Biochemist: A phenylalanine on one of the target's strands, with helices alongside, stands out at this site. The target is a bacterial RelE/ParE family toxin from a type II toxin-antitoxin system, and the binder is a nanobody, numbered sequentially along its chain.

The target sequence is MVGPGYEVEFRPEAQRDLAAQDKRVAQLVIDRIRWLAEHFDEIRPEPLRGRAWRGVFKLRAGAYRVLYTVSRERRIVSVHRVGHRKDIYRAG

The starting nanobody is EVQLVESGGGLVQTGDSLRLSCAASGSIDSFSSMAWFRQAPGKQRELVARVRFIFETEYADFAKVRFTISRDTAKQTVYLQMSSLRPEDTAVYYCAVRGQGRTYWGQGTQVTVSS

Predicted complex (target, then binder):
């Protein structure tokens, strides 16, 4: 039985990232995160490359990117950062 | 350890407004939702309002018109603005925070609405 899917939680930096966006952008990103969590068992996560990013995945939301980790055991998607594709990888 | 401290309750008259606050502190480093519940004497605890995904809100039917949930992300604080209070709103109001696969509860704050 696929319940409500994965639970989404936001680390403090991701919360600040989203709060800093204008509402339209934040909602676009949130809608994509919700979709990710609802369908996570059915998709192939896109991992970031490099050892510094081991275990971190990205989700594309228009010009924005969501960096996240996942616990399949606990069924939690943990959002670490949200930002424009041009800037997101500089912040780590 | 996560600690939740509610405030803003009290004795008011029918038609009054109150603003409840709940401050989260401690070692929780990720949130999925923040919510207000209430429990009147002899009744089960029931959801009043919840905010998920940072700013998406959900309300119980009795609260949709008269109550507003909001949060201050910088302060890790959630509020419940209650307007047009009625005697049937008399209850202990509890803050709840969901994070890291767990739900944390405050001790509750009493709201009493006299006729």
């Amino acid at each position: 039985m696929v319940g409500p899917g994965y639970e989404v939680e936001f680390r403090p930096e991701a919360q600040r990232d989203l709060a800093a966006q204008d509402k339209r952008v934040a909602q676009l990103v949130i809608d994509r995160i919700r979709w990710l969590a609802e369908h996570f068992d059915e998709i192939r996560p896109e991992p970031l490359r490099g050892r510094a990013w081991r275990g971190v995945f990205k989700l594309r939301a228009g010009a924005y990117r969501v960096l996240y980790t996942v616990s399949r055991e606990r069924r939690i998607v943990s959002v670490h950062r949200v930002g424009h594709r041009k800037d997101i990888y500089r912040a780590g | 350890e996560v600690q939740l401290v509610e405030s803003g309750g009290g004795l008011v008259q029918t038609g009054d407004s109150l603003r409840l606050s709940c401050a989260a502190s401690g070692s929780i480093d990720s949130f999925s939702s923040m919510a207000w519940f209430r429990q009147a004497p002899g009744k089960q605890r029931e959801l009043v309002a919840r905010v998920r995904f940072i700013f998406e809100t959900e309300y119980a039917d009795f609260a949709k018109v008269r109550f507003t949930i909001s949060r201050d992300t910088a302060k890790q604080t959630v509020y419940l603005q209650m307007s047009s209070l009625r005697p049937e709103d008399t209850a202990v109001y509890y803050c709840a925070v969901r994070g890291q696969g767990r739900t944390y509860w405050g001790q509750g704050t009493q709201v009493t609405v006299s006729s």

How do they meet?

Structural biologist: Binder CDR1 runs along target E7 to R11, including that phenylalanine, F10, while CDR2 reaches the helices and CDR3 meets target E7 and E9. All structures and outcomes here are computed, so treat them as plausible predictions that await measurement.

Biochemist: We begin with binder swaps S30→G and F53→Y, plus G101→F in CDR3. What happens?

Structural biologist: Predicted binding is far weaker, with no reliable pose. S30 had rested against target E9 and R11, and F53 against target V8, F10, I30 and R34. That largely greasy patch may dislike a hydroxyl, but the three swaps can't be separated.

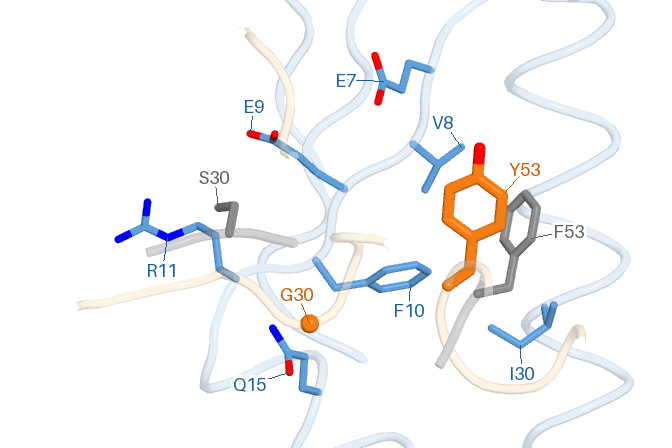
F53→Y and S30→G overlaid on the earlier pose near target V8, F10, R11 and I30, with old side chains gray, new ones orange and target residues blue. In every panel, a dashed line is a polar contact in that particular model; the discussion ignores those that don't recur across predictions.

Biochemist: What about S32→A alone, in CDR1?

Structural biologist: It gives much weaker predicted binding and no dependable pose. Serine touches target E7 and E9 and hydrogen-bonds to E7. Alanine cannot make that side-chain bond, which may matter in this version of the binder.

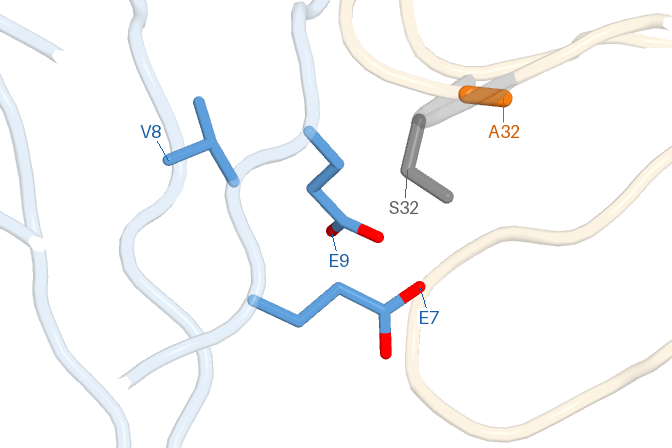
S32→A overlaid on the earlier pose beside target E7, V8 and E9.

Biochemist: And reversing a CDR1 charge with D29→R?

Structural biologist: Predicted binding is about the same, so the incumbent, our best design so far, stays. The salt bridge to target R11 goes, and arginine only grazes target F10, R11 and P12. That bridge seems dispensable.

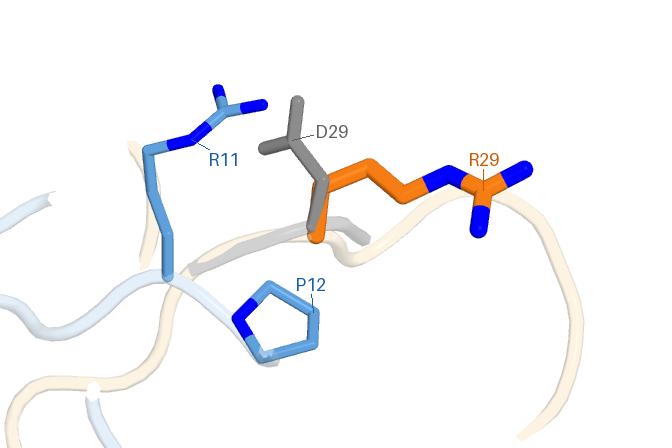
D29→R beside target R11 and P12.

Biochemist: Next door, S30→P?

Structural biologist: Far weaker predicted binding, and the pose becomes uncertain. Serine lay against target E9 and R11. Proline restricts the backbone, perhaps disturbing the hydrogen bond from neighboring binder F31 to the backbone of target F10.

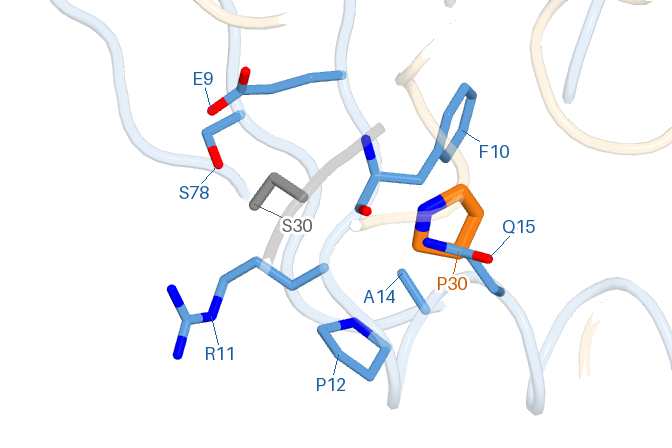
S30→P overlaid on the earlier pose near target E9, F10 and R11.

Biochemist: How does Q100→G in CDR3 fare?

Structural biologist: Predicted binding is stronger, and this becomes the incumbent. The backbone hydrogen bond to target E9 survives, so it needs no glutamine side chain. Binder D29 gains contact with target P12, and binder I54 and F55 reach target L18, though F55 leaves target Q27. Glycine may let the nanobody settle differently.

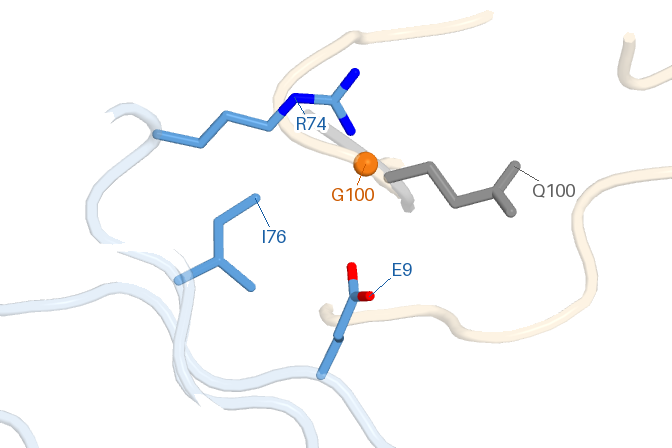
Q100→G near target E9, R74 and I76.

Biochemist: Then D29→S, I54→V and R98→F together?

Structural biologist: The predicted binding is much weaker, without a trustworthy pose. D29 had touched target P12, and I54 target F10, Q15 and L18. Phenylalanine cannot replace R98's salt bridge to target E7, a plausible cost, though no swap is isolated.

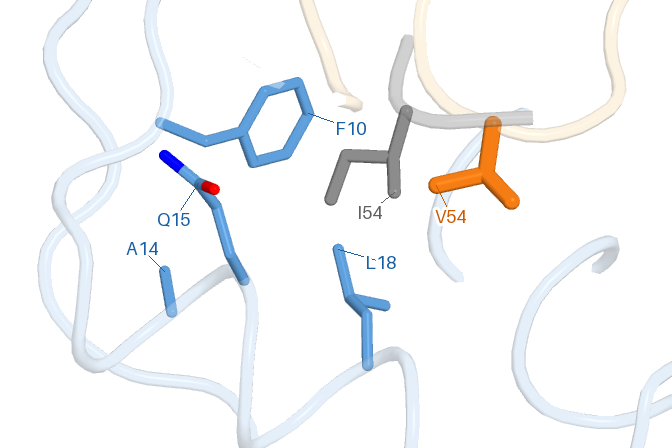
I54→V near target F10, Q15 and L18.

Biochemist: What of F31→L, S32→A and G100→R?

Structural biologist: They leave predicted binding far weaker and the placement unresolved. All three positions had hydrogen-bonded to the target strand: F31 to F10, S32 to E7 and G100 to E9. Any of the swaps could unsettle that row.

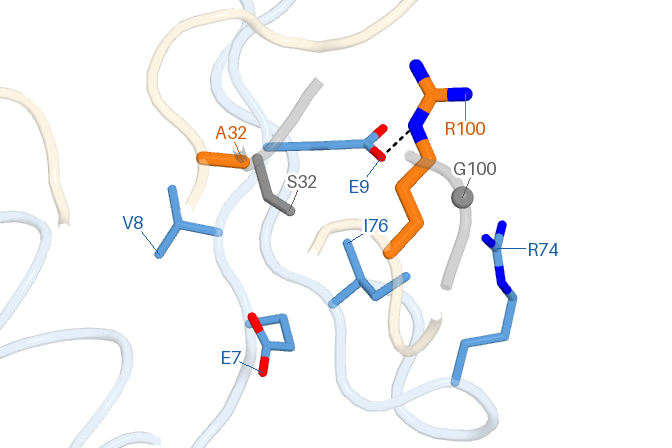
G100→R and S32→A near target E7, E9 and R74.

Biochemist: Suppose we take S32→D by itself.

Structural biologist: Predicted binding comes out much weaker, with no convincing pose. Aspartate puts a negative charge where serine met target E7 and E9, so repulsion is a likely reason.

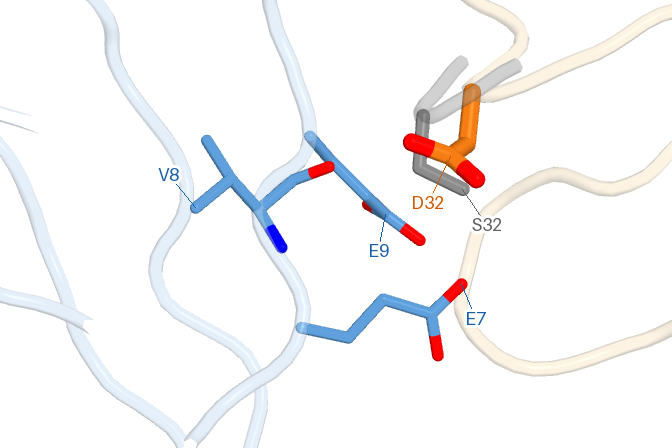
S32→D beside target E7, V8 and E9.

Biochemist: And F55→I in CDR2?

Structural biologist: That makes predicted binding stronger, giving a new incumbent. Phenylalanine touched target L18 and I30, whereas isoleucine touches A26 and I30. A smaller, branched hydrophobic group may fit this helix more comfortably.

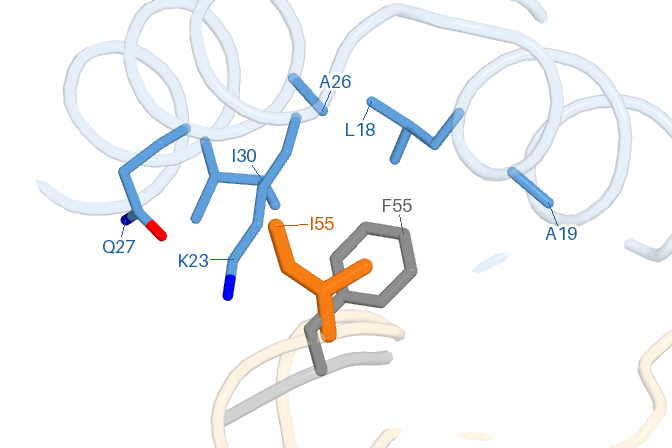
F55→I among target L18, A26, Q27 and I30.

Biochemist: Now S32→A, S33→A and I54→V as a set?

Structural biologist: Predicted binding is stronger, and all three carry forward. A32 loses the hydrogen bond to target E7 but still nestles against E7 and E9. Position 33 has no persistent target contact before or after. V54 keeps target F10 and Q15 and adds L18, which isoleucine no longer reached in the preceding design. No single swap earns the credit. S32→A alone was very costly in the starting design, so its effect apparently depends on context, in a way the contacts don't explain.

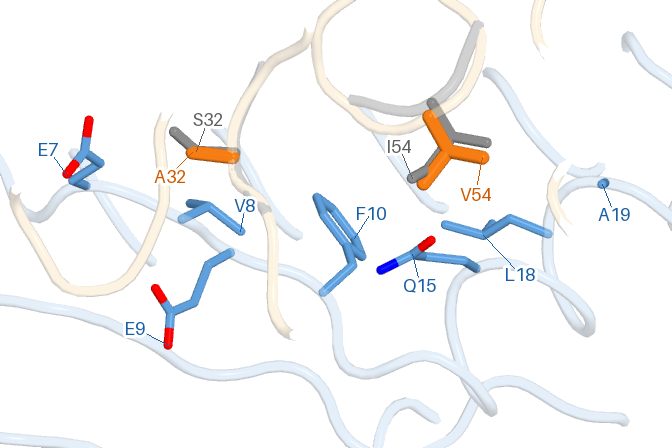
I54→V and S32→A near target E7, E9, F10, Q15 and L18.

Biochemist: What does G100→T do?

Structural biologist: It yields weaker predicted binding. The backbone bond to target E9 remains, so that contact doesn't explain the loss. Since glycine also beat glutamine, the loop may prefer flexibility or minimal bulk here.

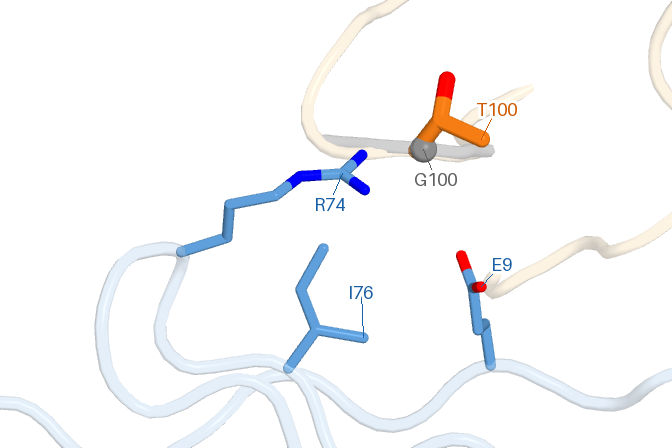
G100→T near target E9, R74 and I76.

Biochemist: And V54→W?

Structural biologist: Predicted binding is far weaker. Tryptophan keeps target F10, Q15 and L18 and adds A19, while binder I55 gains target Q27. But binder S30 and A32 lose target E9, and binder F53 loses target F10. The large ring seems to pry its neighbors off the strand.

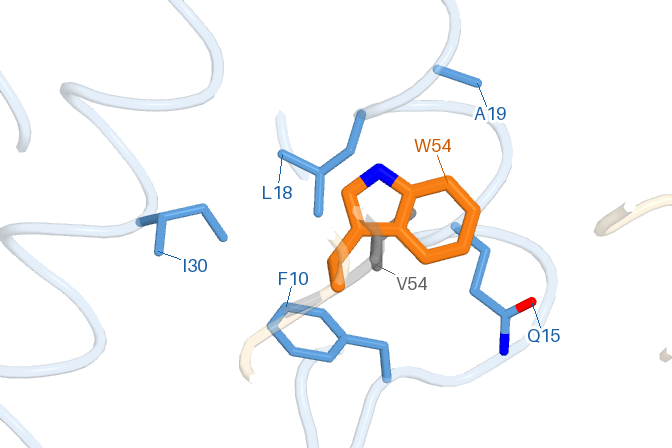
V54→W among target F10, Q15, L18 and A19.

Biochemist: How about F31→K, G99→Y and G100→Y?

Structural biologist: Much weaker binding is predicted, and no clear pose emerges. F31 and G100 had made backbone bonds to target F10 and E9, while G99 just brushed E9. Two rings replacing glycines could crowd CDR3, but the lysine may contribute too.

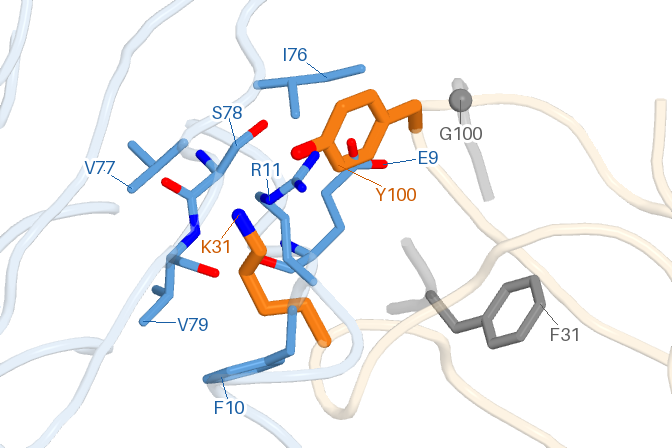
F31→K and G100→Y overlaid on the earlier pose near target E9, F10, R11 and I76.

Biochemist: Take F53→I, R98→M and G99→F.

Structural biologist: For that trio, predicted binding is far weaker and the docking uncertain. It removes the ring lying on target V8, F10, I30 and R34, removes the charge paired with target E7, and adds bulk near target E9. Their shares are unknown.

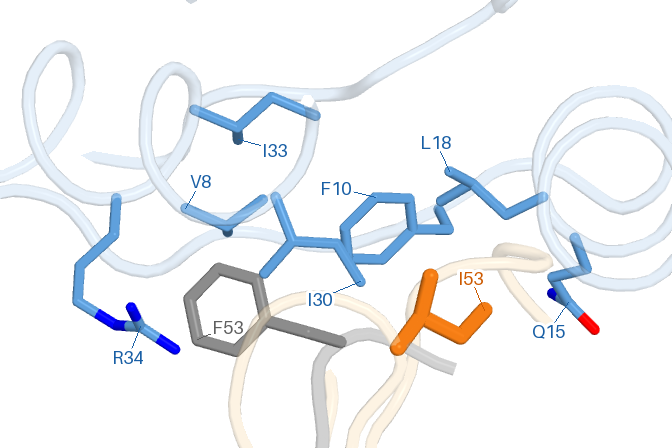
F53→I overlaid on the earlier pose near target V8, F10, I30 and R34.

Biochemist: What follows from S30→Y?

Structural biologist: Much weaker predicted binding, with no credible pose. Tyrosine may be too large for serine's place against target E9 and R11. Given the proline result, both size and backbone shape probably matter.

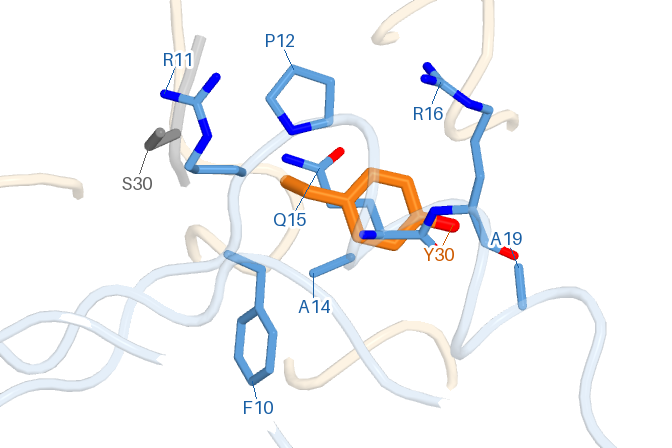
S30→Y overlaid on the earlier pose near target R11, P12 and Q15.

Biochemist: And V54→I, G100→T and G101→D?

Structural biologist: Predicted binding ends up far weaker, with no settled pose. V54 had contacted target F10, Q15 and L18, and G100 target E9. Threonine was already unfavorable alone. G101 skimmed target E7, E9, R74 and I76, so aspartate might add repulsion from those glutamates, though that isn't isolated.

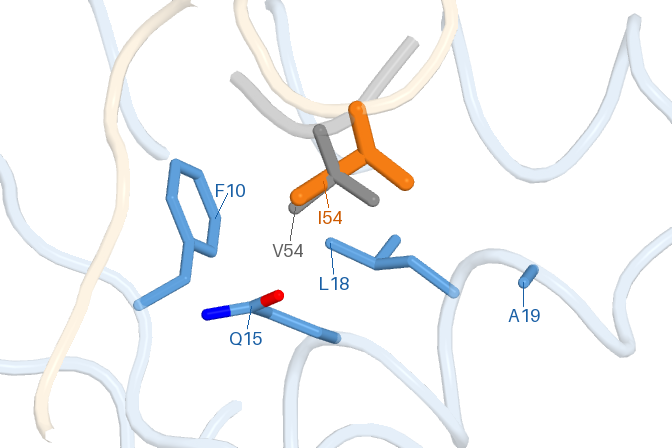
V54→I near target F10, Q15, L18 and A19.

Biochemist: What about a positive charge, with A32→R?

Structural biologist: Predicted binding is much weaker. Arginine keeps contact with target E7 and E9 and forms a salt bridge to E9, and binder F31 gains target Q15. Yet binder D29 loses target P12, and both D29 and binder Q76 lose hydrogen bonds to target Q15. The long side chain probably shifts the fit.

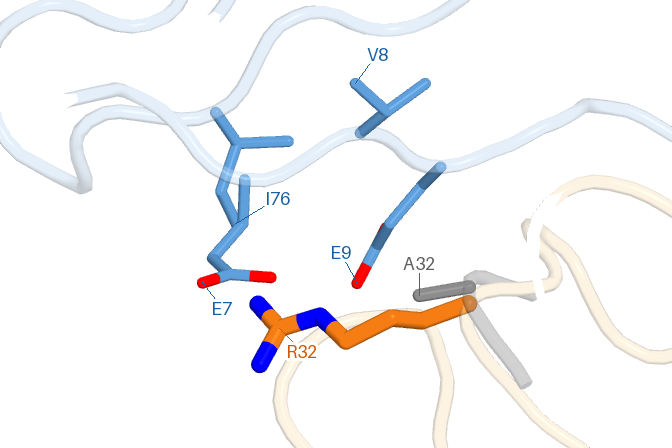
A32→R near target E7, E9 and I76.

Biochemist: Which design comes out best overall?

Structural biologist: The one carrying S32→A, S33→A, I54→V, F55→I and Q100→G. Its modelled interface is confident, and its predicted binding is far stronger than the start's.

Its sequence is EVQLVESGGGLVQTGDSLRLSCAASGSIDSFAAMAWFRQAPGKQRELVARVRFVIETEYADFAKVRFTISRDTAKQTVYLQMSSLRPEDTAVYYCAVRGGGRTYWGQGTQVTVSS

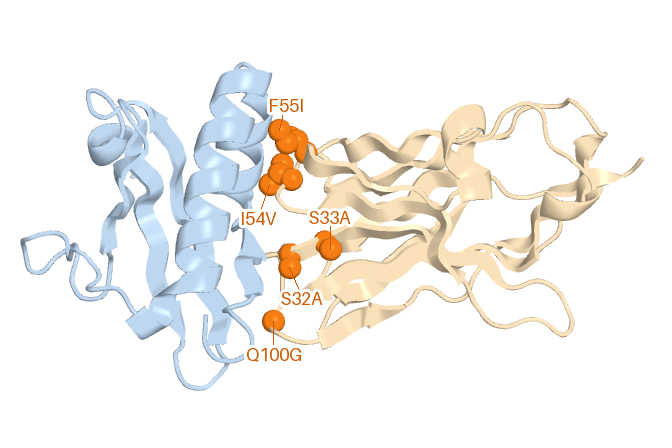
The whole final complex, with the target pale blue, the binder pale orange and side chains that differ from the start as orange spheres.

Biochemist: So what does this target want from a binder?

Structural biologist: The predictions favor a close fit along its strand, with backbone bonds from binder F31 to target F10 and binder G100 to target E9. They favor small residues nearby: serine at binder 30, alanine at 32 in the final context, and glycine at 100. In CDR2, they favor compact hydrophobic groups, V54 against target F10, Q15 and L18, and I55 against target I30.

The best model also keeps binder F53's ring on target V8, F10, I30 and R34, salt bridges from binder R98 to target E7 and binder E56 to target R34, and hydrogen bonds from binder D29, R71 and Q76 to target Q15. Of these, only D29 was changed alone, and it tolerated arginine in the starting design.

The predictions argue against proline or tyrosine at binder 30, aspartate or arginine at 32, tryptophan at 54 and threonine at 100. Here, an added contact seems not to repay disturbing the surrounding fit.